Mutating a nanobody against the GTP-binding protein TypA/BipA

The starting design was a 118-residue nanobody that sat on bacterial TypA/BipA mainly through its three CDR loops.

Target sequence: MVRRFDSFDEYKGEIPQRANGVAIAQEEGVSTGYALFSIQERVQMFIEPGIKVYEGMIIGMNSRSDDMIVNPCKAKKATNMRASGNDDAIKLSPPRTFTLEEALEFINNDELVEVVPDDIRIRKKILNELERRRSGR

Starting nanobody: QVQLVESGGGLVQAGGSLRLSCVVSGSDINFYVPGWYRQAPGKQRELVAAIAGLTNTKYVDSVKGRFTISKDNAKKTVYLQMNSLKPEDTADYFCNLRDQFPRGHQVWGQGTQVTVSS

Modelled complex:
């Protein structure tokens, strides 16, 4: 008889604001399973492989407090042509999905939510990394 | 499948101390906001303490200065150090992990009873 598990959250105490940093895409491209497999070691990902990204797009939440720049578009290089054998299916954690309301509650002052026809995305307000650094002084 | 197991509750005299522990399995606690809640008989469950990251803490006013929430990422454990306990602190204490999205998913432990005798 546990129907009202979620109602306690709406009526009880404040929780702290987000302390985790975000993982920020380095450049435009398409995400790969190869890249995300490495990234997921520190990042709760918001995207799966095959998603278009751009510089400044937030593709996940860092387990640590600082923002980090990642390349989610890295491909397995041809130099791994001997990758026969045990290169089984890459195990990726399911991406964390979110509603518009959840995204708006998640973002910090230097971030914003983009709504496009088929997706909700989170990004830095200033997309270029060098420009963003200069604005933070 | 994330699971939480609390321990450390018990009977203690007023002025005493207890340390509650919550061992987390099935996930990395860094992606969550851990917290401790309590519920006394006949009252609603209330937040006692929560911690985001390592140092971003919140406490209910009645425990500030007496209780300290902390976590150990290597041991996947969340702690509540309770000092200067008062009879008013008597309650069931529950460990909670909340998604970093405020209305996100929560996982609850089964609770551990704390009884403070005068």
């Amino acid at each position: 008889m546990v129907r009202r598990f979620d109602s306690f959250d709406e009526y009880k105490g404040e929780i702290p604001q987000r302390a985790n940093g975000v993982a920020i895409a380095q450049e435009e491209g398409v995400s790969t399973g190869y890249a995300l497999f490495s990234i997921q070691e520190r990042v709760q990902m918001f995207i799966e492989p095959g998603i278009k990204v751009y510089e400044g797009m937030i593709i996940g939440m860092n387990s640590r407090s600082d923002d980090m720049i990642v390349n989610p578009c890295k491909a397995k290089k041809a130099t791994n042509m001997r990758a026969s054998g045990n290169d089984d299916a890459i195990k990726l954690s399911p991406p964390r999905t979110f509603t518009l309301e959840e995204a708006l509650e998640f973002i910090n002052n230097d971030e914003l939510v983009e709504v496009v026809p088929d997706d909700i995305r989170i990004r830095k307000k200033i997309l270029n990394e060098l420009e963003r650094r200069r604005s933070g002084r | 499948q994330v699971q939480l197991v609390e321990s450390g509750g018990g009977l203690v005299q007023a002025g005493g101390s207890l340390r509650l522990s919550c061992v987390v399995s099935g996930s990395d606690i860094n992606f969550y906001v851990p917290g401790w809640y309590r519920q006394a008989p006949g009252k609603q469950r209330e937040l006692v303490a929560a911690i985001a990251g390592l140092t971003n803490t919140k406490y209910v006013d009645s425990v500030k200065g007496r209780f300290t929430i902390s976590k150990d990422n290597a041991k996947k454990t969340v702690y509540l150090q309770m000092n200067s306990l008062k009879p008013e602190d008597t309650a069931d204490y529950f460990c909670n992990l909340r998604d970093q999205f405020p209305r996100g998913h929560q996982v609850w432990g089964q609770g551990t009873q704390v009884t403070v005798s005068s």

Numbering runs sequentially along each chain, without an antibody scheme. All structures and effects on binding came from computation rather than measurement.

In CDR1, Phe31 lay across the target's Arg42, Val43, Gln44, Met61 and Ser63. CDR2 rested against target Pro16 and Gln17. In CDR3, Gln100 hydrogen-bonded to target Asn20, Asp99 formed a salt bridge with target Arg96, and Phe101 reached a hydrophobic patch of target Phe46, Phe98 and Phe106.

The first mutant, p.Asn56Gly, removed a CDR2 hydrogen bond to the backbone of target Gln17. It was expected to bind about as well as the start, which remained the running best. Gly56 made no steady contact, and the pose shifted, taking the binder's Ala50 and Ala52 off target Pro16. That hydrogen bond seemed dispensable.

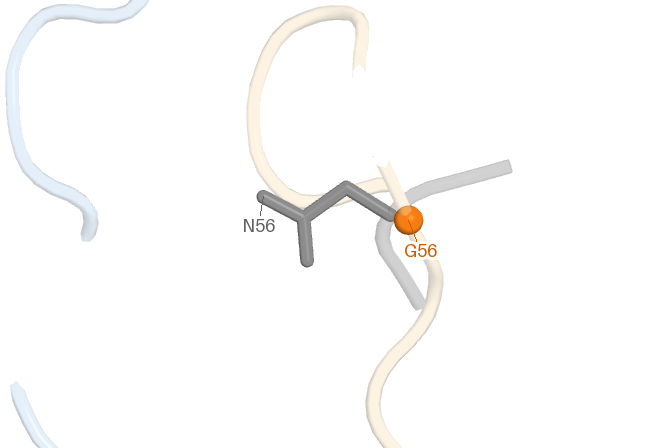
p.Asn56Gly, with the old binder laid onto the new pose and no target residue near enough to draw; close-ups show old side chains gray, new ones orange and target residues blue. These views use one predicted model apiece and draw its polar contacts as dashes; the description keeps to bonds found in a majority of the models.

The mutation p.Arg98Gln replaced a CDR3 arginine lying against target Ile15. This mutant was expected to be a stronger binder and became the running best. Gln98 only grazed Ile15, while the binder's Val33 gained contact with it. A neutral residue may have suited that hydrophobic neighbor better in this pose.

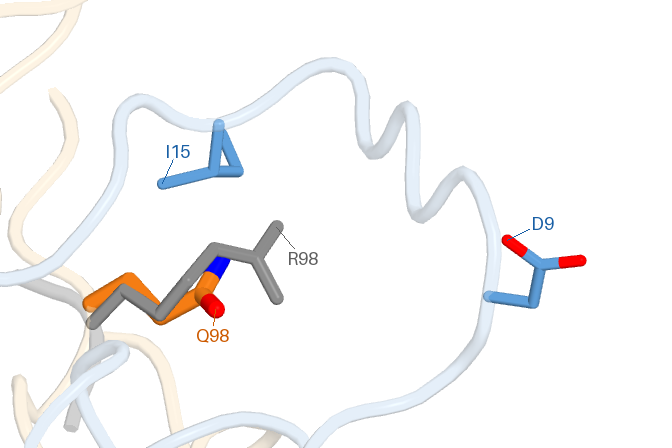
p.Arg98Gln, with target Asp9 and Ile15.

Next came p.Asp28Leu + p.Phe101Ile. The binder's Asp28 brushed target Ser63, and Phe101 now nestled among target Phe46, Phe98, Glu102, Ala103, Phe106 and Ile122. A far weaker binder was expected, and the pair was dropped. No reliable pose emerged, leaving the cost of each mutation unclear.

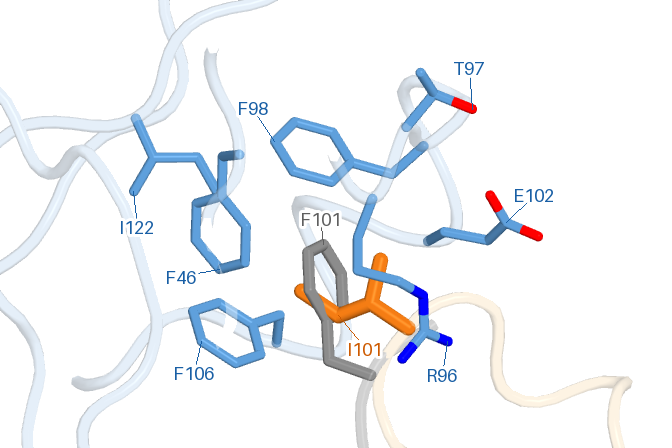
p.Phe101Ile, with target Phe46, Phe98, Phe106 and nearby residues.

In p.Phe31His + p.Phe101Tyr, both phenylalanines became more polar, one against target Val43, Gln44, Met61 and Ser63, the other in the hydrophobic patch. The mutant was expected to be a much weaker binder and was set aside. Its placement was uncertain, but burying polar groups without hydrogen-bond partners could have been costly at either site.

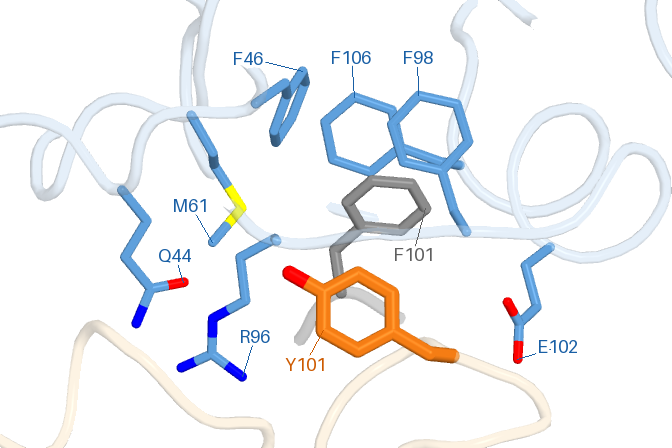
p.Phe101Tyr laid onto the earlier pose, with target residues including Phe46, Phe98 and Phe106.

The pair p.Lys58Asn + p.Phe101Val shortened a CDR2 lysine resting on target Pro16, along with the residue in the hydrophobic patch. It was expected to be a weaker binder and was not kept. The pose was unresolved; valine may have underfilled the patch, though losing the lysine could also have mattered.

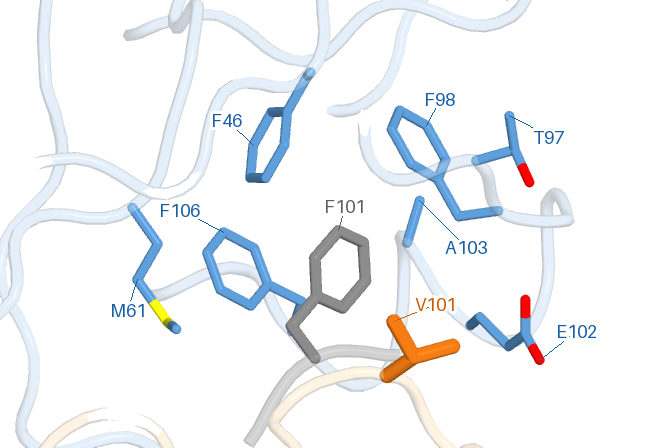
p.Phe101Val laid onto the earlier pose, with target residues including Phe46, Phe98 and Phe106.

On its own, p.Asp28Leu swapped the CDR1 acid that skimmed target Ser63 for a hydrophobic residue. The expectation was a weaker binder, so the running best stood. Leu28 only brushed target Glu41 and Ser63, and the binder's Asn56 lost its bond to target Gln17. This polar rim apparently offered leucine little to bury against.

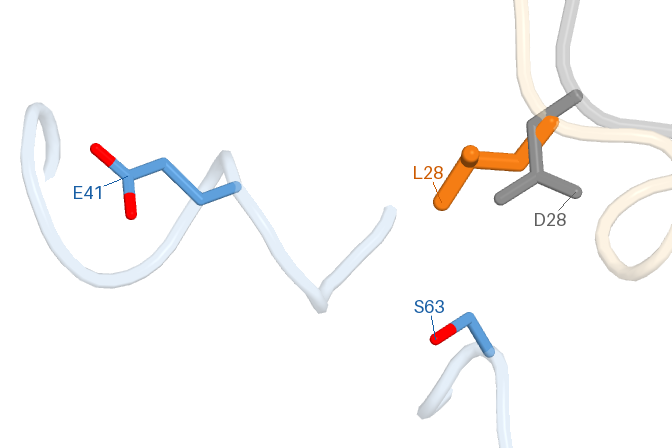
p.Asp28Leu, with target Glu41 and Ser63.

The single mutation p.Phe101Ile took the aromatic ring out of the hydrophobic patch. It was expected to give a weaker binder and was discarded. Ile101 touched target Phe98, Glu102, Glu105 and Phe106, but missed Phe46, Ala103 and Ile122. With the surrounding loop sequence unchanged, the smaller side chain probably filled the site less well.

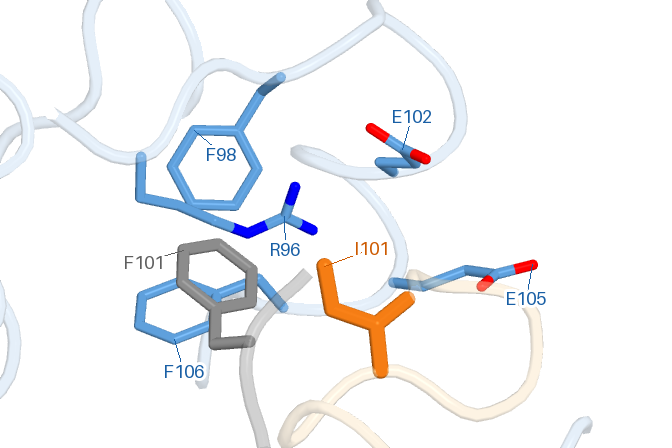
p.Phe101Ile, with the old binder laid onto the new pose, beside target Arg96, Phe98, Glu102, Glu105 and Phe106.

In p.Phe101Ile + p.Arg103Pro, the same substitution was joined by one at the binder's Arg103, which now touched target Ile15 and hydrogen-bonded to the Pro16 backbone. Expected to be a stronger binder, this mutant became the running best. Ile101 met target Phe46, Phe98 and Phe106 and made a backbone hydrogen bond to Arg96, while Pro103 leaned on the target helix at Glu102 and Glu105. Since isoleucine alone had fared worse, proline made the difference, perhaps by stiffening CDR3 into a shape that seated Ile101.

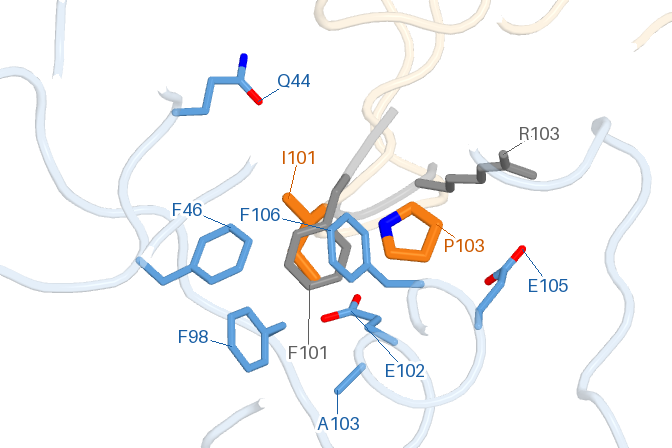
p.Phe101Ile + p.Arg103Pro, with target residues including Phe46, Phe98, Glu102, Glu105 and Phe106.

The combination p.Asp28Leu + p.Gln98Arg changed the binder's light contact with target Ser63 and the glutamine now resting on target Ile15. It was expected to be a weaker binder and was not adopted. Leu28 stayed at the rim and Arg98 found no steady partner, while the binder's Ile101 lost target Phe46. Neither new side chain seemed to offset that loss.

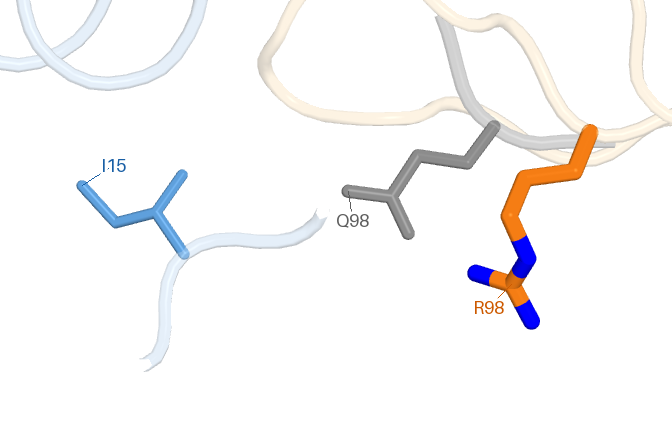
p.Gln98Arg, with target Ile15.

With p.Val33Phe + p.Gln100Tyr, aromatic rings replaced a valine against target Ile15 and Pro16 and a glutamine that bonded to target Asn20 and touched Met61. A much weaker binder was expected, and neither was retained. The complex could not be placed with confidence; crowding or loss of the Asn20 bond were plausible causes.

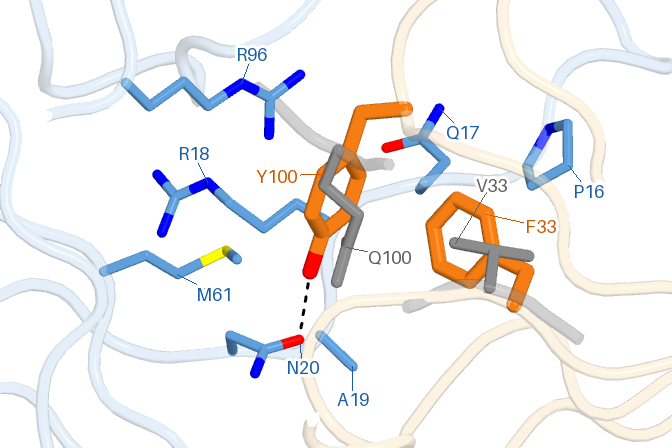
p.Val33Phe + p.Gln100Tyr, with target residues including Pro16, Asn20 and Met61.

By itself, p.Gln98Arg restored the original residue where glutamine touched target Ile15. This mutant was expected to be a weaker binder, leaving the running best unchanged. Arg98 also touched Ile15, and the binder's Ile101 traded target Phe106 for Gln44 and Met61. Glutamine again seemed the better neighbor for Ile15.

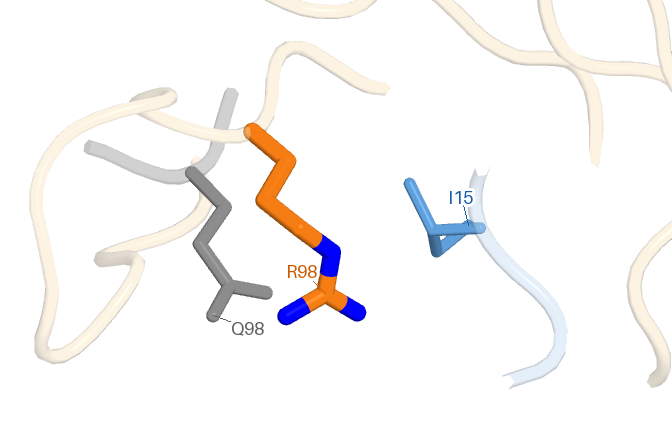
p.Gln98Arg, with target Ile15.

The mutant p.Asn56Asp + p.Asp99Ser altered the binder's hydrogen bond to target Gln17 and its salt bridge to target Arg96. It was expected to be a far weaker binder and was dropped. No dependable pose was found. Because glycine had been tolerated at 56, the lost salt bridge was a suspect, though a new charge there might also have hurt.

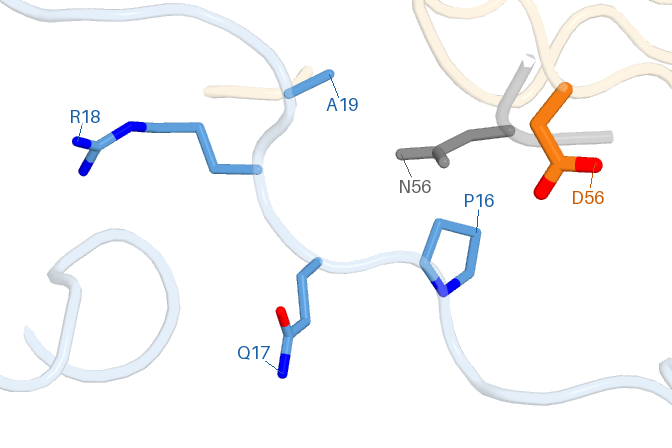
p.Asn56Asp, with target Pro16, Gln17, Arg18 and Ala19.

In CDR2, p.Ala52Pro + p.Gly53Ala changed an alanine against target Pro16 and a glycine just reaching target Ala19. The result, expected to be a much weaker binder, was not carried forward. Its pose was uncertain. Both substitutions restrict the backbone and might have distorted the loop.

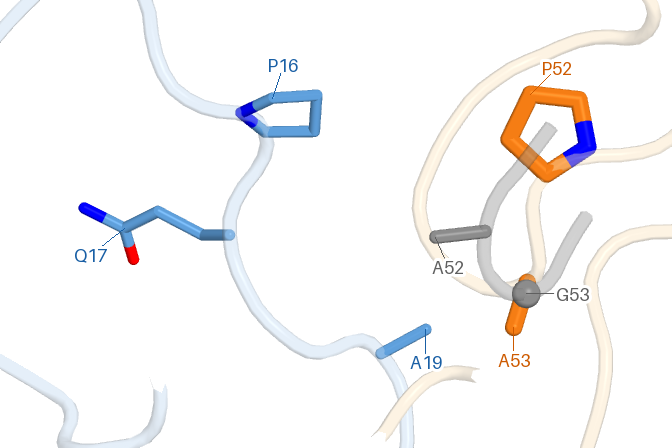
p.Ala52Pro + p.Gly53Ala, with target Pro16, Gln17 and Ala19.

Then p.Gly53Leu + p.Ile101Leu enlarged that glycine near target Ala19 and reshaped the residue against target Phe46, Phe98 and Phe106. Here too a far weaker binder was expected, and the running best held. With no trustworthy pose, a need for glycine in CDR2 could not be separated from a poor leucine fit in the patch.

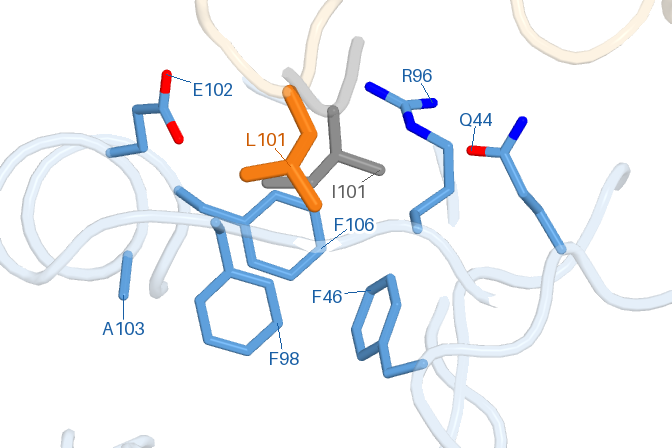
p.Ile101Leu, with target residues including Phe46, Phe98 and Phe106.

In CDR1, p.Asn30Gln + p.Tyr32Asp replaced an asparagine that touched target Ser63 and bonded through its backbone to target Asn20, and a tyrosine skimming target Gln44 and Arg96. This pair was expected to make a much weaker binder and was set aside. No pose was well defined, so contacts offered no explanation.

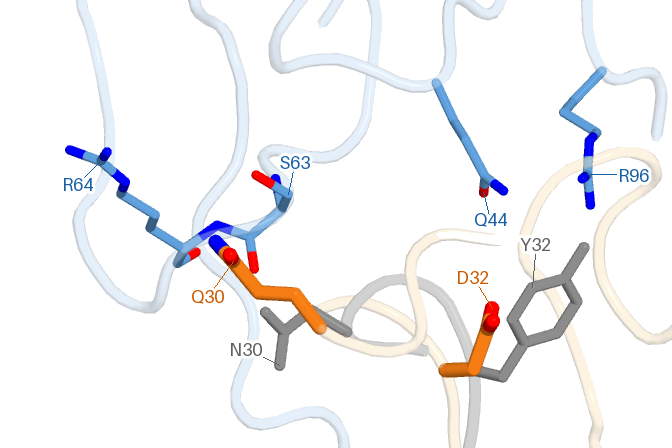
p.Asn30Gln + p.Tyr32Asp laid onto the earlier pose, with target Gln44, Ser63, Arg64 and Arg96.

The mutant p.Asp28Leu + p.Val33Asn + p.Gln98Arg changed the aspartate near target Ser63, the valine on target Ile15 and Pro16, and the glutamine on Ile15. It was expected to be a far stronger binder and became the running best. The pose shifted: Asn33 and Arg98 had no steady contacts, Leu28 remained peripheral, and CDR2 let go of target Pro16 and Gln17. The binder's Leu54 settled against target Ala19, Asn20 and Ser65, and its Asn30 bonded to the target Ser63 backbone. The other two mutations together had fared worse, so Asn33 was decisive in this combination, perhaps by releasing the grip on Ile15 and Pro16 and letting the nanobody reseat.

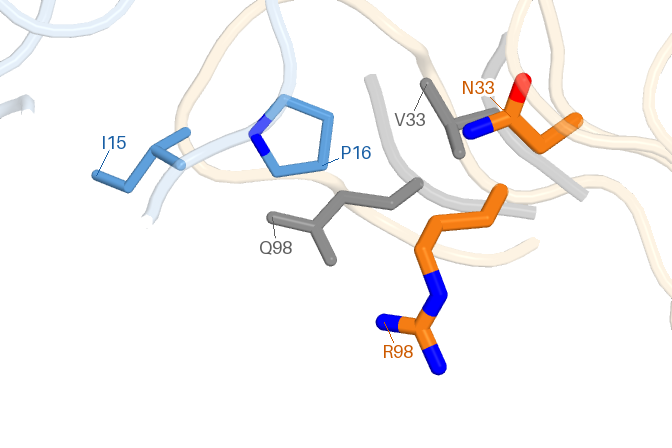
p.Val33Asn + p.Gln98Arg, with target Ile15 and Pro16.

The pair p.Phe31Trp + p.Leu54Asp enlarged the ring spanning target Arg42, Val43, Gln44, Met61 and Ser63 and put a charge at the contact with target Ala19, Asn20 and Ser65. It was expected to be a comparable binder, so the running best stayed. Trp31 lost Arg42 and Met61, and Asp54 had no steady contact. In the shifted pose, new bonds from the binder's Asn33 to the target Pro16 and Gln17 backbone may have compensated.

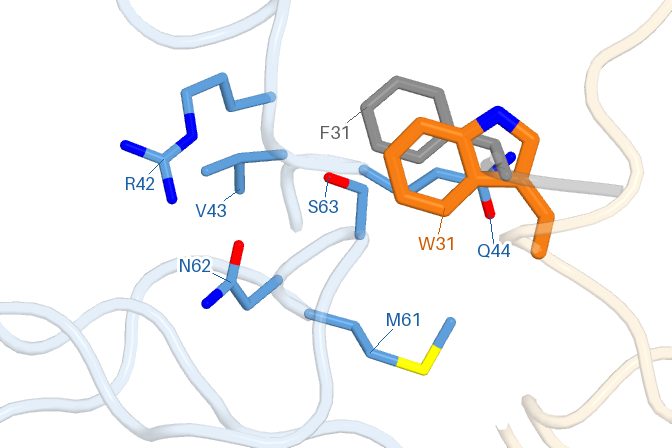
p.Phe31Trp, with target Arg42, Val43, Gln44, Met61, Asn62 and Ser63.

The overall best carried p.Asp28Leu + p.Val33Asn + p.Phe101Ile + p.Arg103Pro, with position 98 back to arginine. It had a confidently modelled interface and was expected to be a far stronger binder than the start.

Final nanobody: QVQLVESGGGLVQAGGSLRLSCVVSGSLINFYNPGWYRQAPGKQRELVAAIAGLTNTKYVDSVKGRFTISKDNAKKTVYLQMNSLKPEDTADYFCNLRDQIPPGHQVWGQGTQVTVSS

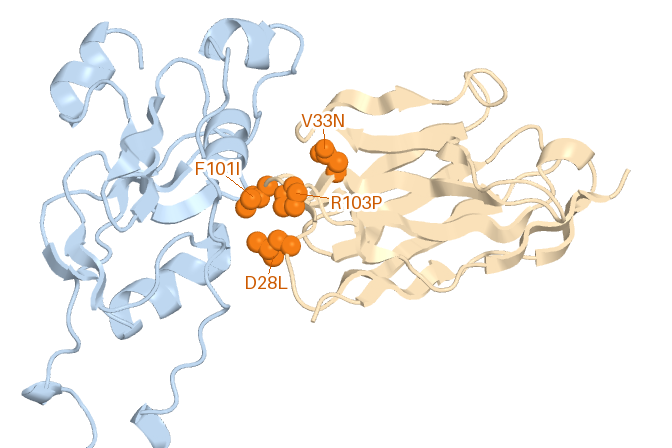
The final complex, with the target pale blue, the binder pale orange and side chains differing from the start as orange spheres.

The predictions favored a binder anchored by CDR1 and CDR3. It had an aromatic residue at 31 over the target's Val43, Gln44 and Met61, Asn30 and Gln100 hydrogen-bonding to target Asn20, and an acid at 99 facing target Arg96. Position 101 suited a hydrophobic side chain beside target Phe98, with isoleucine favored once proline occupied 103, while the binder's Pro102 covered target Glu102, Glu105 and Phe106. Leu54 added contact near target Ala19 but appeared replaceable. Asparagine at 33 was favored alongside Leu28 and Arg98, and gripping target Ile15 and Pro16 seemed unnecessary.

The predictions argued against introducing Leu28, Arg98 or Ile101 without their accompanying mutations. Replacing the binder's Gly53, Asp99 or Gln100, or putting more polar rings at 31 and 101, also looked risky, although these were only tried in pairs.